# Fitting a minibinder to a DUF1064 protein

How can a small protein satisfy backbone hydrogen-bonding groups, aromatic rings and charged side chains all at once? That is the problem posed by this site on a DUF1064 domain-containing protein from Stenotrophomonas.

Target sequence: MNKTEARYAQYLDALKTAGEVDWWAFESVKLRLAKRAWFTVDFVVRYVDGHIELHEVKGRKGERYWAEEDAKLKVKFAAESFPFWRVKVVWPGAGGVWREELF

Starting binder, 83 residues: MKRRYTLEGPDSGIKLIVTIDDDDGIIEIEFDAKKAYGSKSSKSNKKIIYQLGLLLALALGDSKDDPEKLELALKYIQDLSKA

Every structure here is modelled, and every verdict on binding is predicted from such a model rather than measured. Mutations always name binder residues, and each mutant is compared with the baseline, the best design so far.

## 1. Leu60→Ile

Does moving a side-chain branch in helix 2 matter? Leu60→Ile ranks better and becomes the baseline. Both isomers rest against target Trp23, Ile52 and Trp85. Elsewhere, binder Asp62 gains a salt bridge to target Arg46 while binder Ile29 leaves target Val29, so the benefit may be indirect.

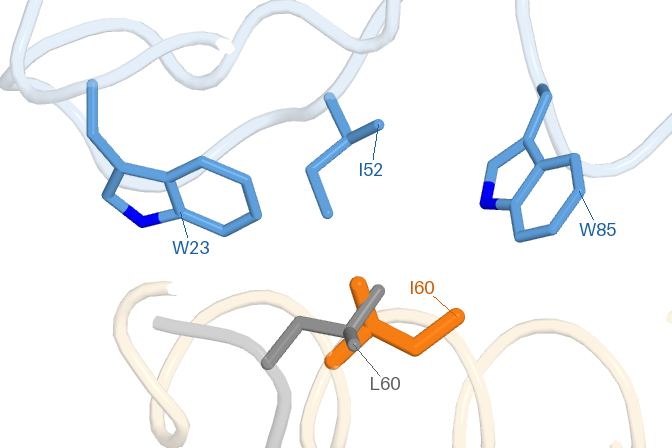
Leu60→Ile, with the old side chain gray, the new one orange, and target Trp23, Ile52 and Trp85 blue. Here and below, any dashes link polar atoms that lie close in one sampled model; some don't hold up in repeat predictions, and the text doesn't count them.

## 2. Ile29→Ser + Gly61→Val

What if strand 3 gains a hydroxyl and a loop gains bulk? Ile29→Ser + Gly61→Val ranks far worse, with no reliable binding arrangement. In the baseline, Ile29 pairs its backbone with target Lys30 and Arg32 and covers target Leu31, Phe82 and Trp85. Gly61 hydrogen-bonds through its backbone to target Trp23 and Arg46. Either lost packing or loop crowding could be responsible.

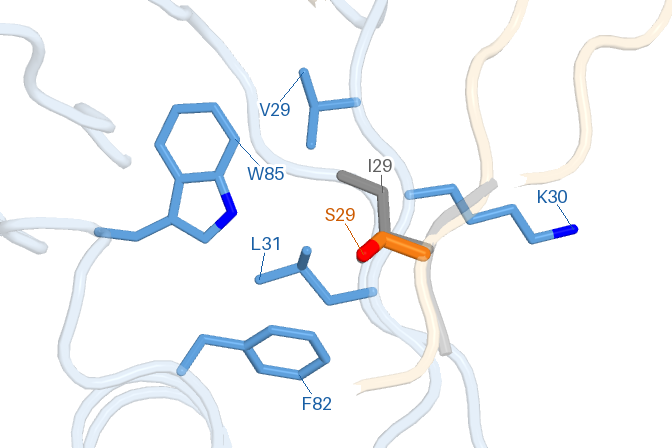
Ile29→Ser beside target Leu31, Phe82 and Trp85.

## 3. Phe31→Tyr + Tyr50→Ala + Gly61→Thr + Asp62→Glu

How do these changes across strand 3, helix 2 and the following loop fare? The mutant ranks worse. Phe31 loses its packing against target Phe82 and Phe84, and Ala50 only grazes the Phe84 ring that tyrosine covered. Thr61 replaces backbone hydrogen bonds with simple contact to target Arg46, and Glu62 drops the salt bridge. No single loss can be blamed.

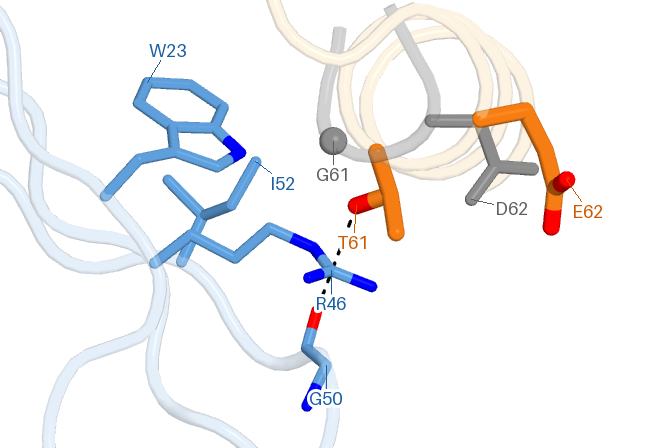
Gly61→Thr + Asp62→Glu near target Trp23 and Arg46.

## 4. Lys40→Arg + Ala57→Asn

What comes of a loop arginine and an amide in helix 2? Lys40→Arg + Ala57→Asn is computed to be favorable, and both are kept. Alanine simply touches target Trp85, whereas asparagine hydrogen-bonds to it and to the target Gly50 backbone, and meets target Ile52. Position 40 has no lasting contact either way, making Asn57 the likelier, though unisolated, contributor.

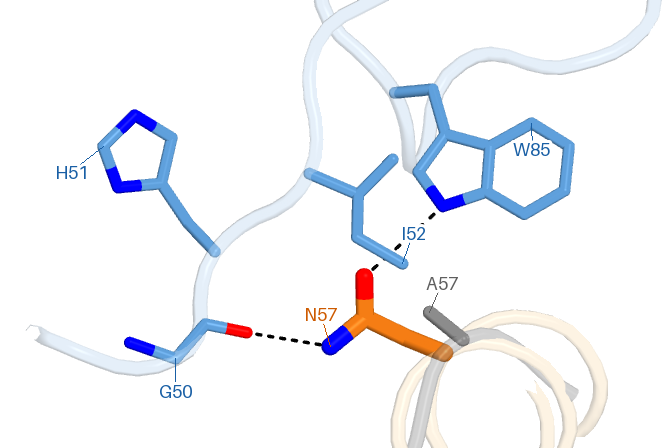
Ala57→Asn among target Gly50, Ile52 and Trp85.

## 5. Asn57→Asp + Ile60→Phe + Lys64→Pro + Asp65→Lys

Can helix 2 and its loop take new charges and shapes? This mutant is predicted to bind more weakly. The binder shifts, with Asp57 pairing with target Arg46 but approaching the like-charged target Asp22. Positions 57 and 60 both leave target Trp85, and positions 64 and 65 disengage, costing a salt bridge to Asp22. The new contacts apparently fail to compensate.

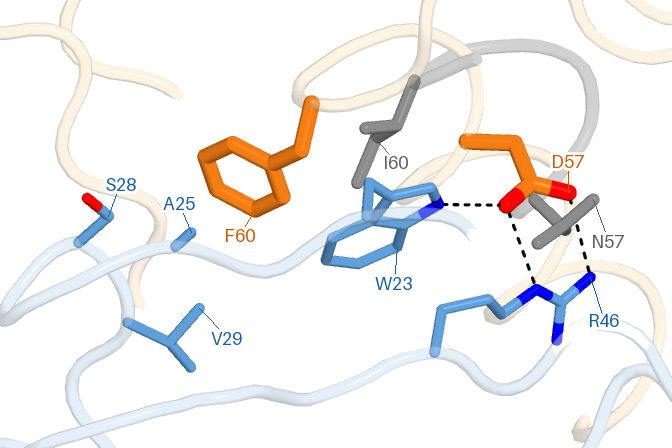
Ile60→Phe + Asn57→Asp near target Trp23, Val29 and Arg46, with the old binder laid onto the new pose.

## 6. Ile26→Tyr + Glu30→Asp

How does strand 3 respond to a ring and a shorter acid? Ile26→Tyr + Glu30→Asp ranks far worse. Tyr26 still meets target Lys30 and Asp30 keeps the salt bridge to target Arg32, so local contacts explain little. Other binder residues lose contacts with target Val29, Pro83 and Phe84, suggesting a wider disturbance.

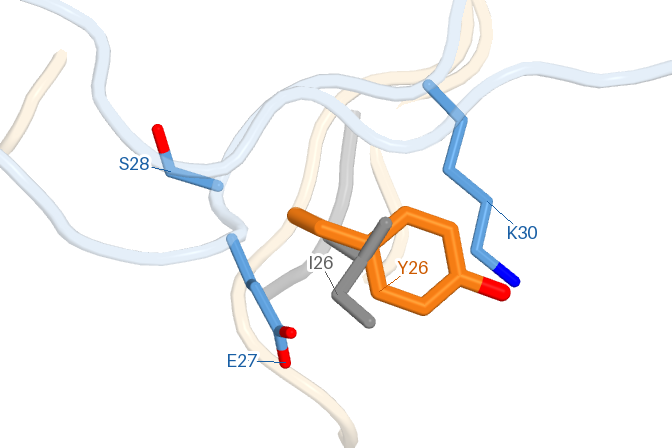
Ile26→Tyr beside target Glu27, Ser28 and Lys30.

## 7. Glu30→Asp + Tyr50→Ile + Leu56→Ile + Asn57→Ser

What if that shorter acid accompanies changes along helix 2? The combination is computed to be strongly unfavorable. Asp30 and Ile56 keep their partners, but Ile50 releases target Phe84, and Ser57 lacks the hydrogen bonds to target Gly50 and Trp85. Serine may be too short, although its share is uncertain.

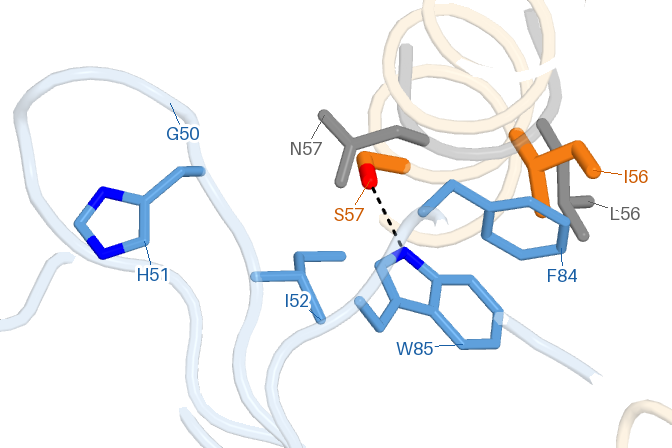
Asn57→Ser + Leu56→Ile near target Gly50, Ile52, Phe84 and Trp85.

## 8. Gly61→Thr

What does the loop threonine do alone? Gly61→Thr ranks far worse. Glycine's backbone hydrogen bonds to target Trp23 and Arg46 give way to glancing contact with target Arg46 and Gly50. In this baseline, a branched side chain may disturb the loop's fit.

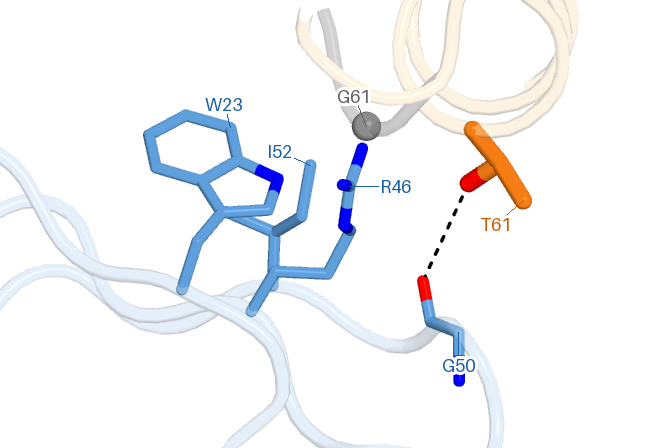
Gly61→Thr among target Trp23, Arg46, Gly50 and Ile52.

## 9. Ile49→Leu + Gly53→Arg

Does helix 2 accept leucine and arginine here? Ile49→Leu + Gly53→Arg is predicted to bind more tightly and becomes the baseline. Arg53 lies against target Phe84, which glycine hardly reaches, and binder Leu52 joins it. Leu49 keeps that ring but leaves target Pro83. Fuller coverage of the ring may help, as may the greater helix preference of both new residues.

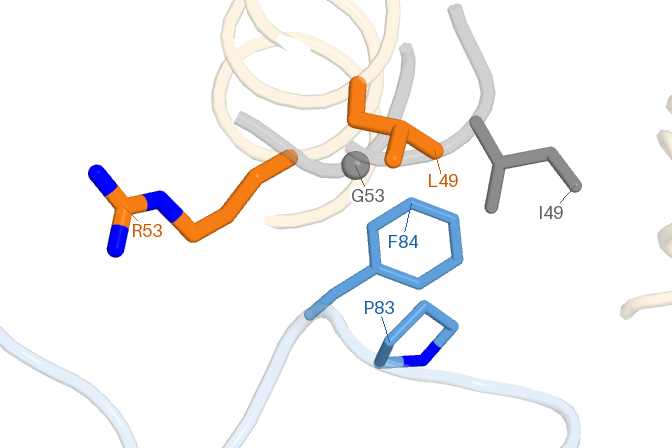
Ile49→Leu + Gly53→Arg beside target Pro83 and Phe84.

## 10. Glu28→Val + Ile29→Lys + Leu52→Val + Asn57→Ile

Can polarity be redistributed across strand 3 and helix 2? The mutant ranks far worse and cannot be placed with confidence. Lysine replaces the Ile29 that faces target Leu31 and Phe82, plausibly putting charge in an oily spot. Isoleucine also cannot reproduce Asn57's side-chain hydrogen bond to target Trp85. The individual effects remain unresolved.

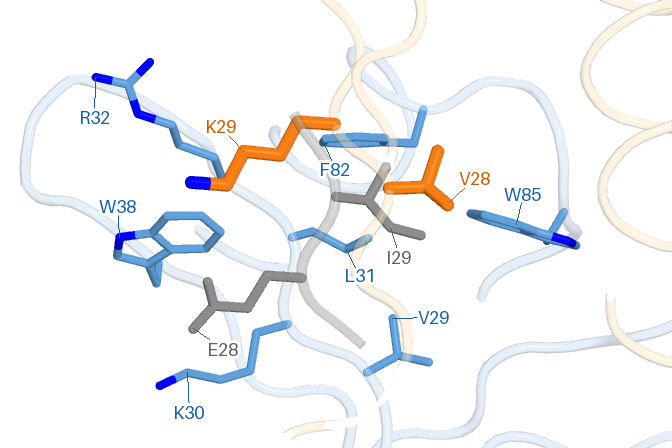
Ile29→Lys + Glu28→Val laid onto the earlier pose, near target Lys30, Leu31, Trp38 and Phe82.

## 11. Glu28→Asp + Leu56→Phe

What about shortening a strand residue and enlarging a helix residue? Glu28→Asp + Leu56→Phe ranks far worse, yielding no trustworthy pose. Aspartate may fall short of target Lys30 and Trp38, which Glu28 reaches, or phenylalanine may crowd Leu56's place against target Phe84 and Trp85.

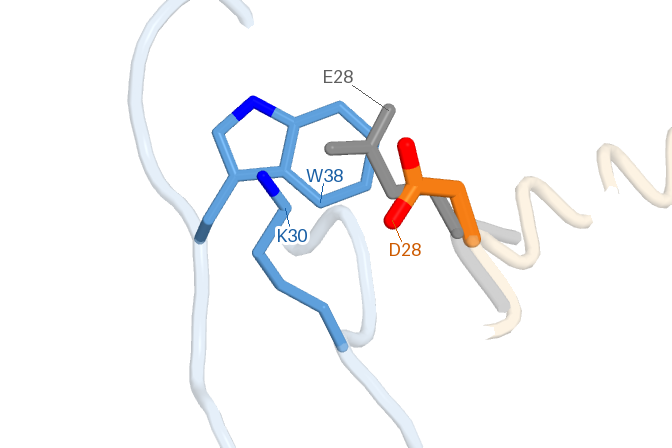
Glu28→Asp beside target Lys30 and Trp38.

## 12. Phe31→Tyr

Does a hydroxyl on this strand 3 ring matter by itself? Phe31→Tyr ranks about the same, so phenylalanine stays. Tyrosine retains target Phe82 and Phe84 and adds Pro83. This suggests that mutant 3's decline involves its other mutations.

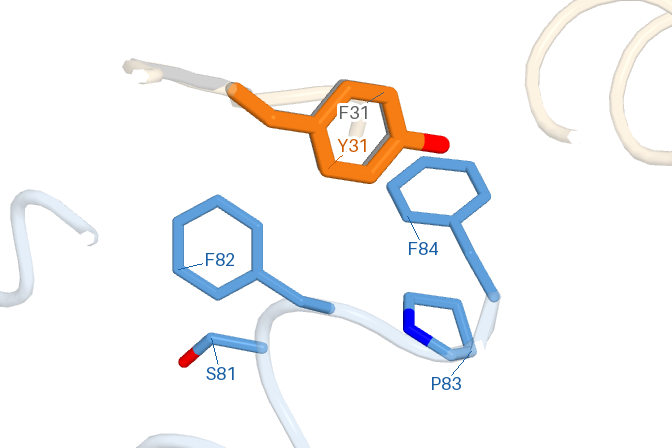
Phe31→Tyr near target Phe82, Pro83 and Phe84.

## 13. Glu30→Leu + Arg53→Glu + Leu56→Arg + Asn57→His

What follows from rearranging charges on strand 3 and helix 2? Much weaker binding is predicted, and the pose is uncertain. Leu30 cannot form the salt bridge to target Arg32, while Arg56 brings charge where leucine meets target Phe84 and Trp85. Either could matter, as could the accompanying mutations.

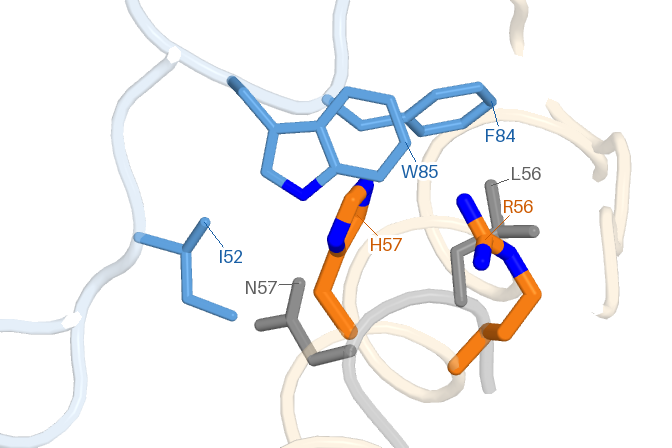
Leu56→Arg + Asn57→His laid onto the earlier pose, near target Ile52, Phe84 and Trp85.

## 14. Glu71→Ile

What happens when an acid in helix 3 turns hydrophobic? Glu71→Ile is computed to be strongly unfavorable. Neither residue steadily touches the target. Contacts shuffle elsewhere, with binder Leu49 moving from target Phe84 to Pro83, but they do not clearly explain the drop.

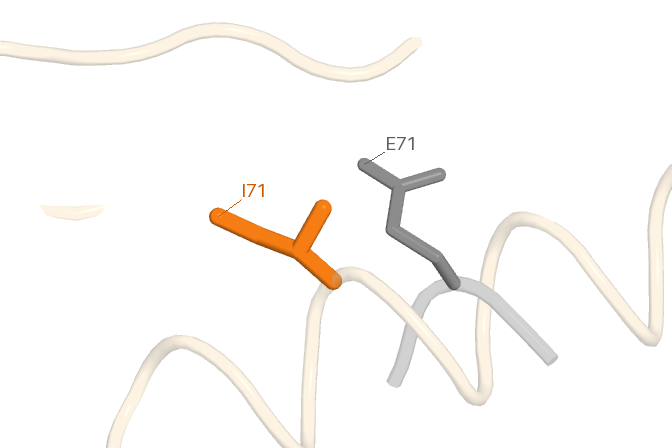
Glu71→Ile, with the old binder laid onto the new pose and no target residue close enough to draw.

## 15. Leu52→Gln

Can an amide replace this helix 2 leucine? Leu52→Gln ranks far worse, leaving no dependable pose. Leucine sits against target Phe84, so a nonpolar side chain probably matters here, for the interface or for the binder's own fold.

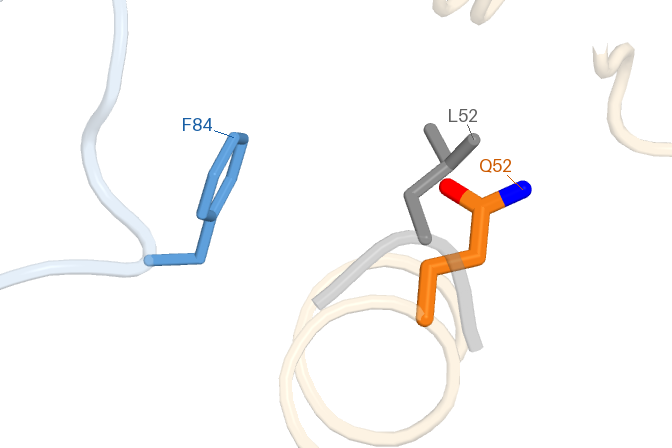
Leu52→Gln beside target Phe84.

## 16. Asp24→Thr + Ile27→Val + Gly61→Thr + Leu80→Ile

How does Thr61 fare alongside changes in another loop, strand 3 and helix 3? This mutant ranks better, and all its mutations carry forward. Thr61 now nestles against target Trp23 and Ile52 and hydrogen-bonds to target Arg46. Val27 preserves backbone pairing with target Ser28 and Lys30, while positions 24 and 80 make no persistent contact.

Unlike in mutant 8, the glycine being replaced only brushes target Trp23, so there may be less to lose. The changed baseline or the companion mutations could account for the reversal.

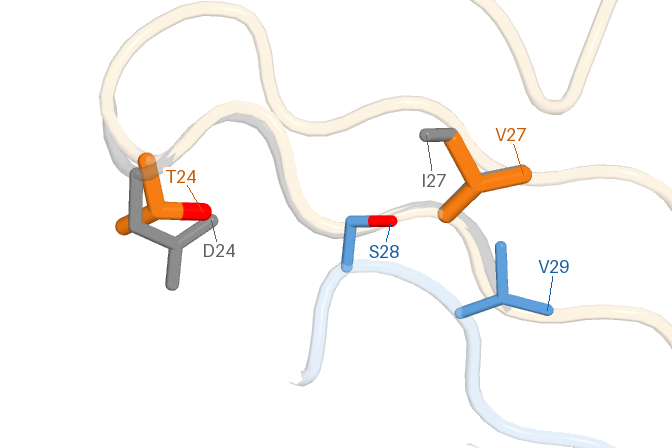
Ile27→Val + Asp24→Thr with target Ser28 and Val29.

## 17. Leu49→Arg + Leu56→Ile

Can these helix 2 leucines be exchanged? Leu49→Arg + Leu56→Ile ranks worse. Ile56 retains target Phe84 and Trp85, but Arg49 loses leucine's faint touch on Phe84. Binder Leu52 also leaves that ring, and Thr61 loses its hydrogen bond to target Arg46, so the cost may be indirect.

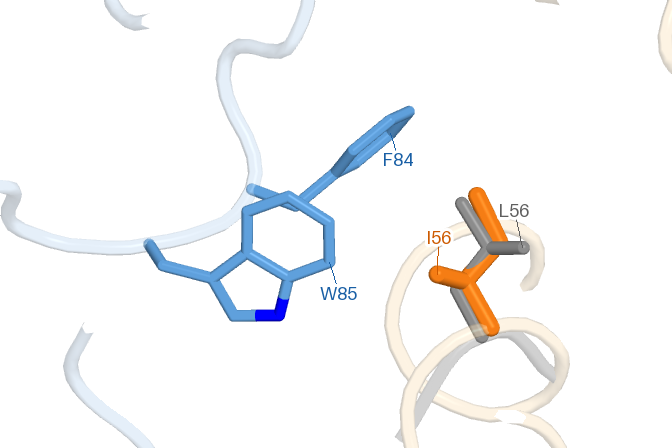
Leu56→Ile beside target Phe84 and Trp85.

## What this target wants

Mutant 16 is the overall best, ranking far better than the start with a confidently predicted interface. It carries Asp24→Thr + Ile27→Val + Lys40→Arg + Ile49→Leu + Gly53→Arg + Ala57→Asn + Leu60→Ile + Gly61→Thr + Leu80→Ile.

Final sequence: MKRRYTLEGPDSGIKLIVTIDDDTGIVEIEFDAKKAYGSRSSKSNKKILYQLRLLLNLAITDSKDDPEKLELALKYIQDISKA

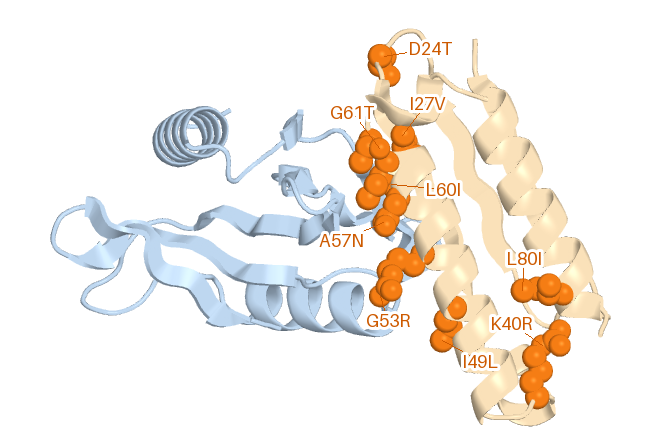
The final complex, with the target pale blue, the binder pale orange and side chains that differ from the start as orange spheres.

The predictions favor a binder strand that pairs through positions 27 and 29 with the backbone of target Ser28, Lys30 and Arg32. Its preferred side chains are hydrophobic Ile29, phenylalanine or tyrosine at 31, and glutamates at 28 and 30, reaching target Trp38 and Arg32 respectively.

On helix 2, they favor Leu52, Leu56 and Ile60 around target Phe84 and Trp85, with Arg53 adding packing and Asn57 a hydrogen bond. In the loop, Asp62 pairs with target Arg46, whereas Thr61 suits only some backgrounds.

The predictions discourage glutamine at 52 and isoleucine at 71. Less certainly, because the mutations come in groups, they also discourage polar residues at 29, shorter acids at 28 and 30, and replacement of Leu56 or Asn57.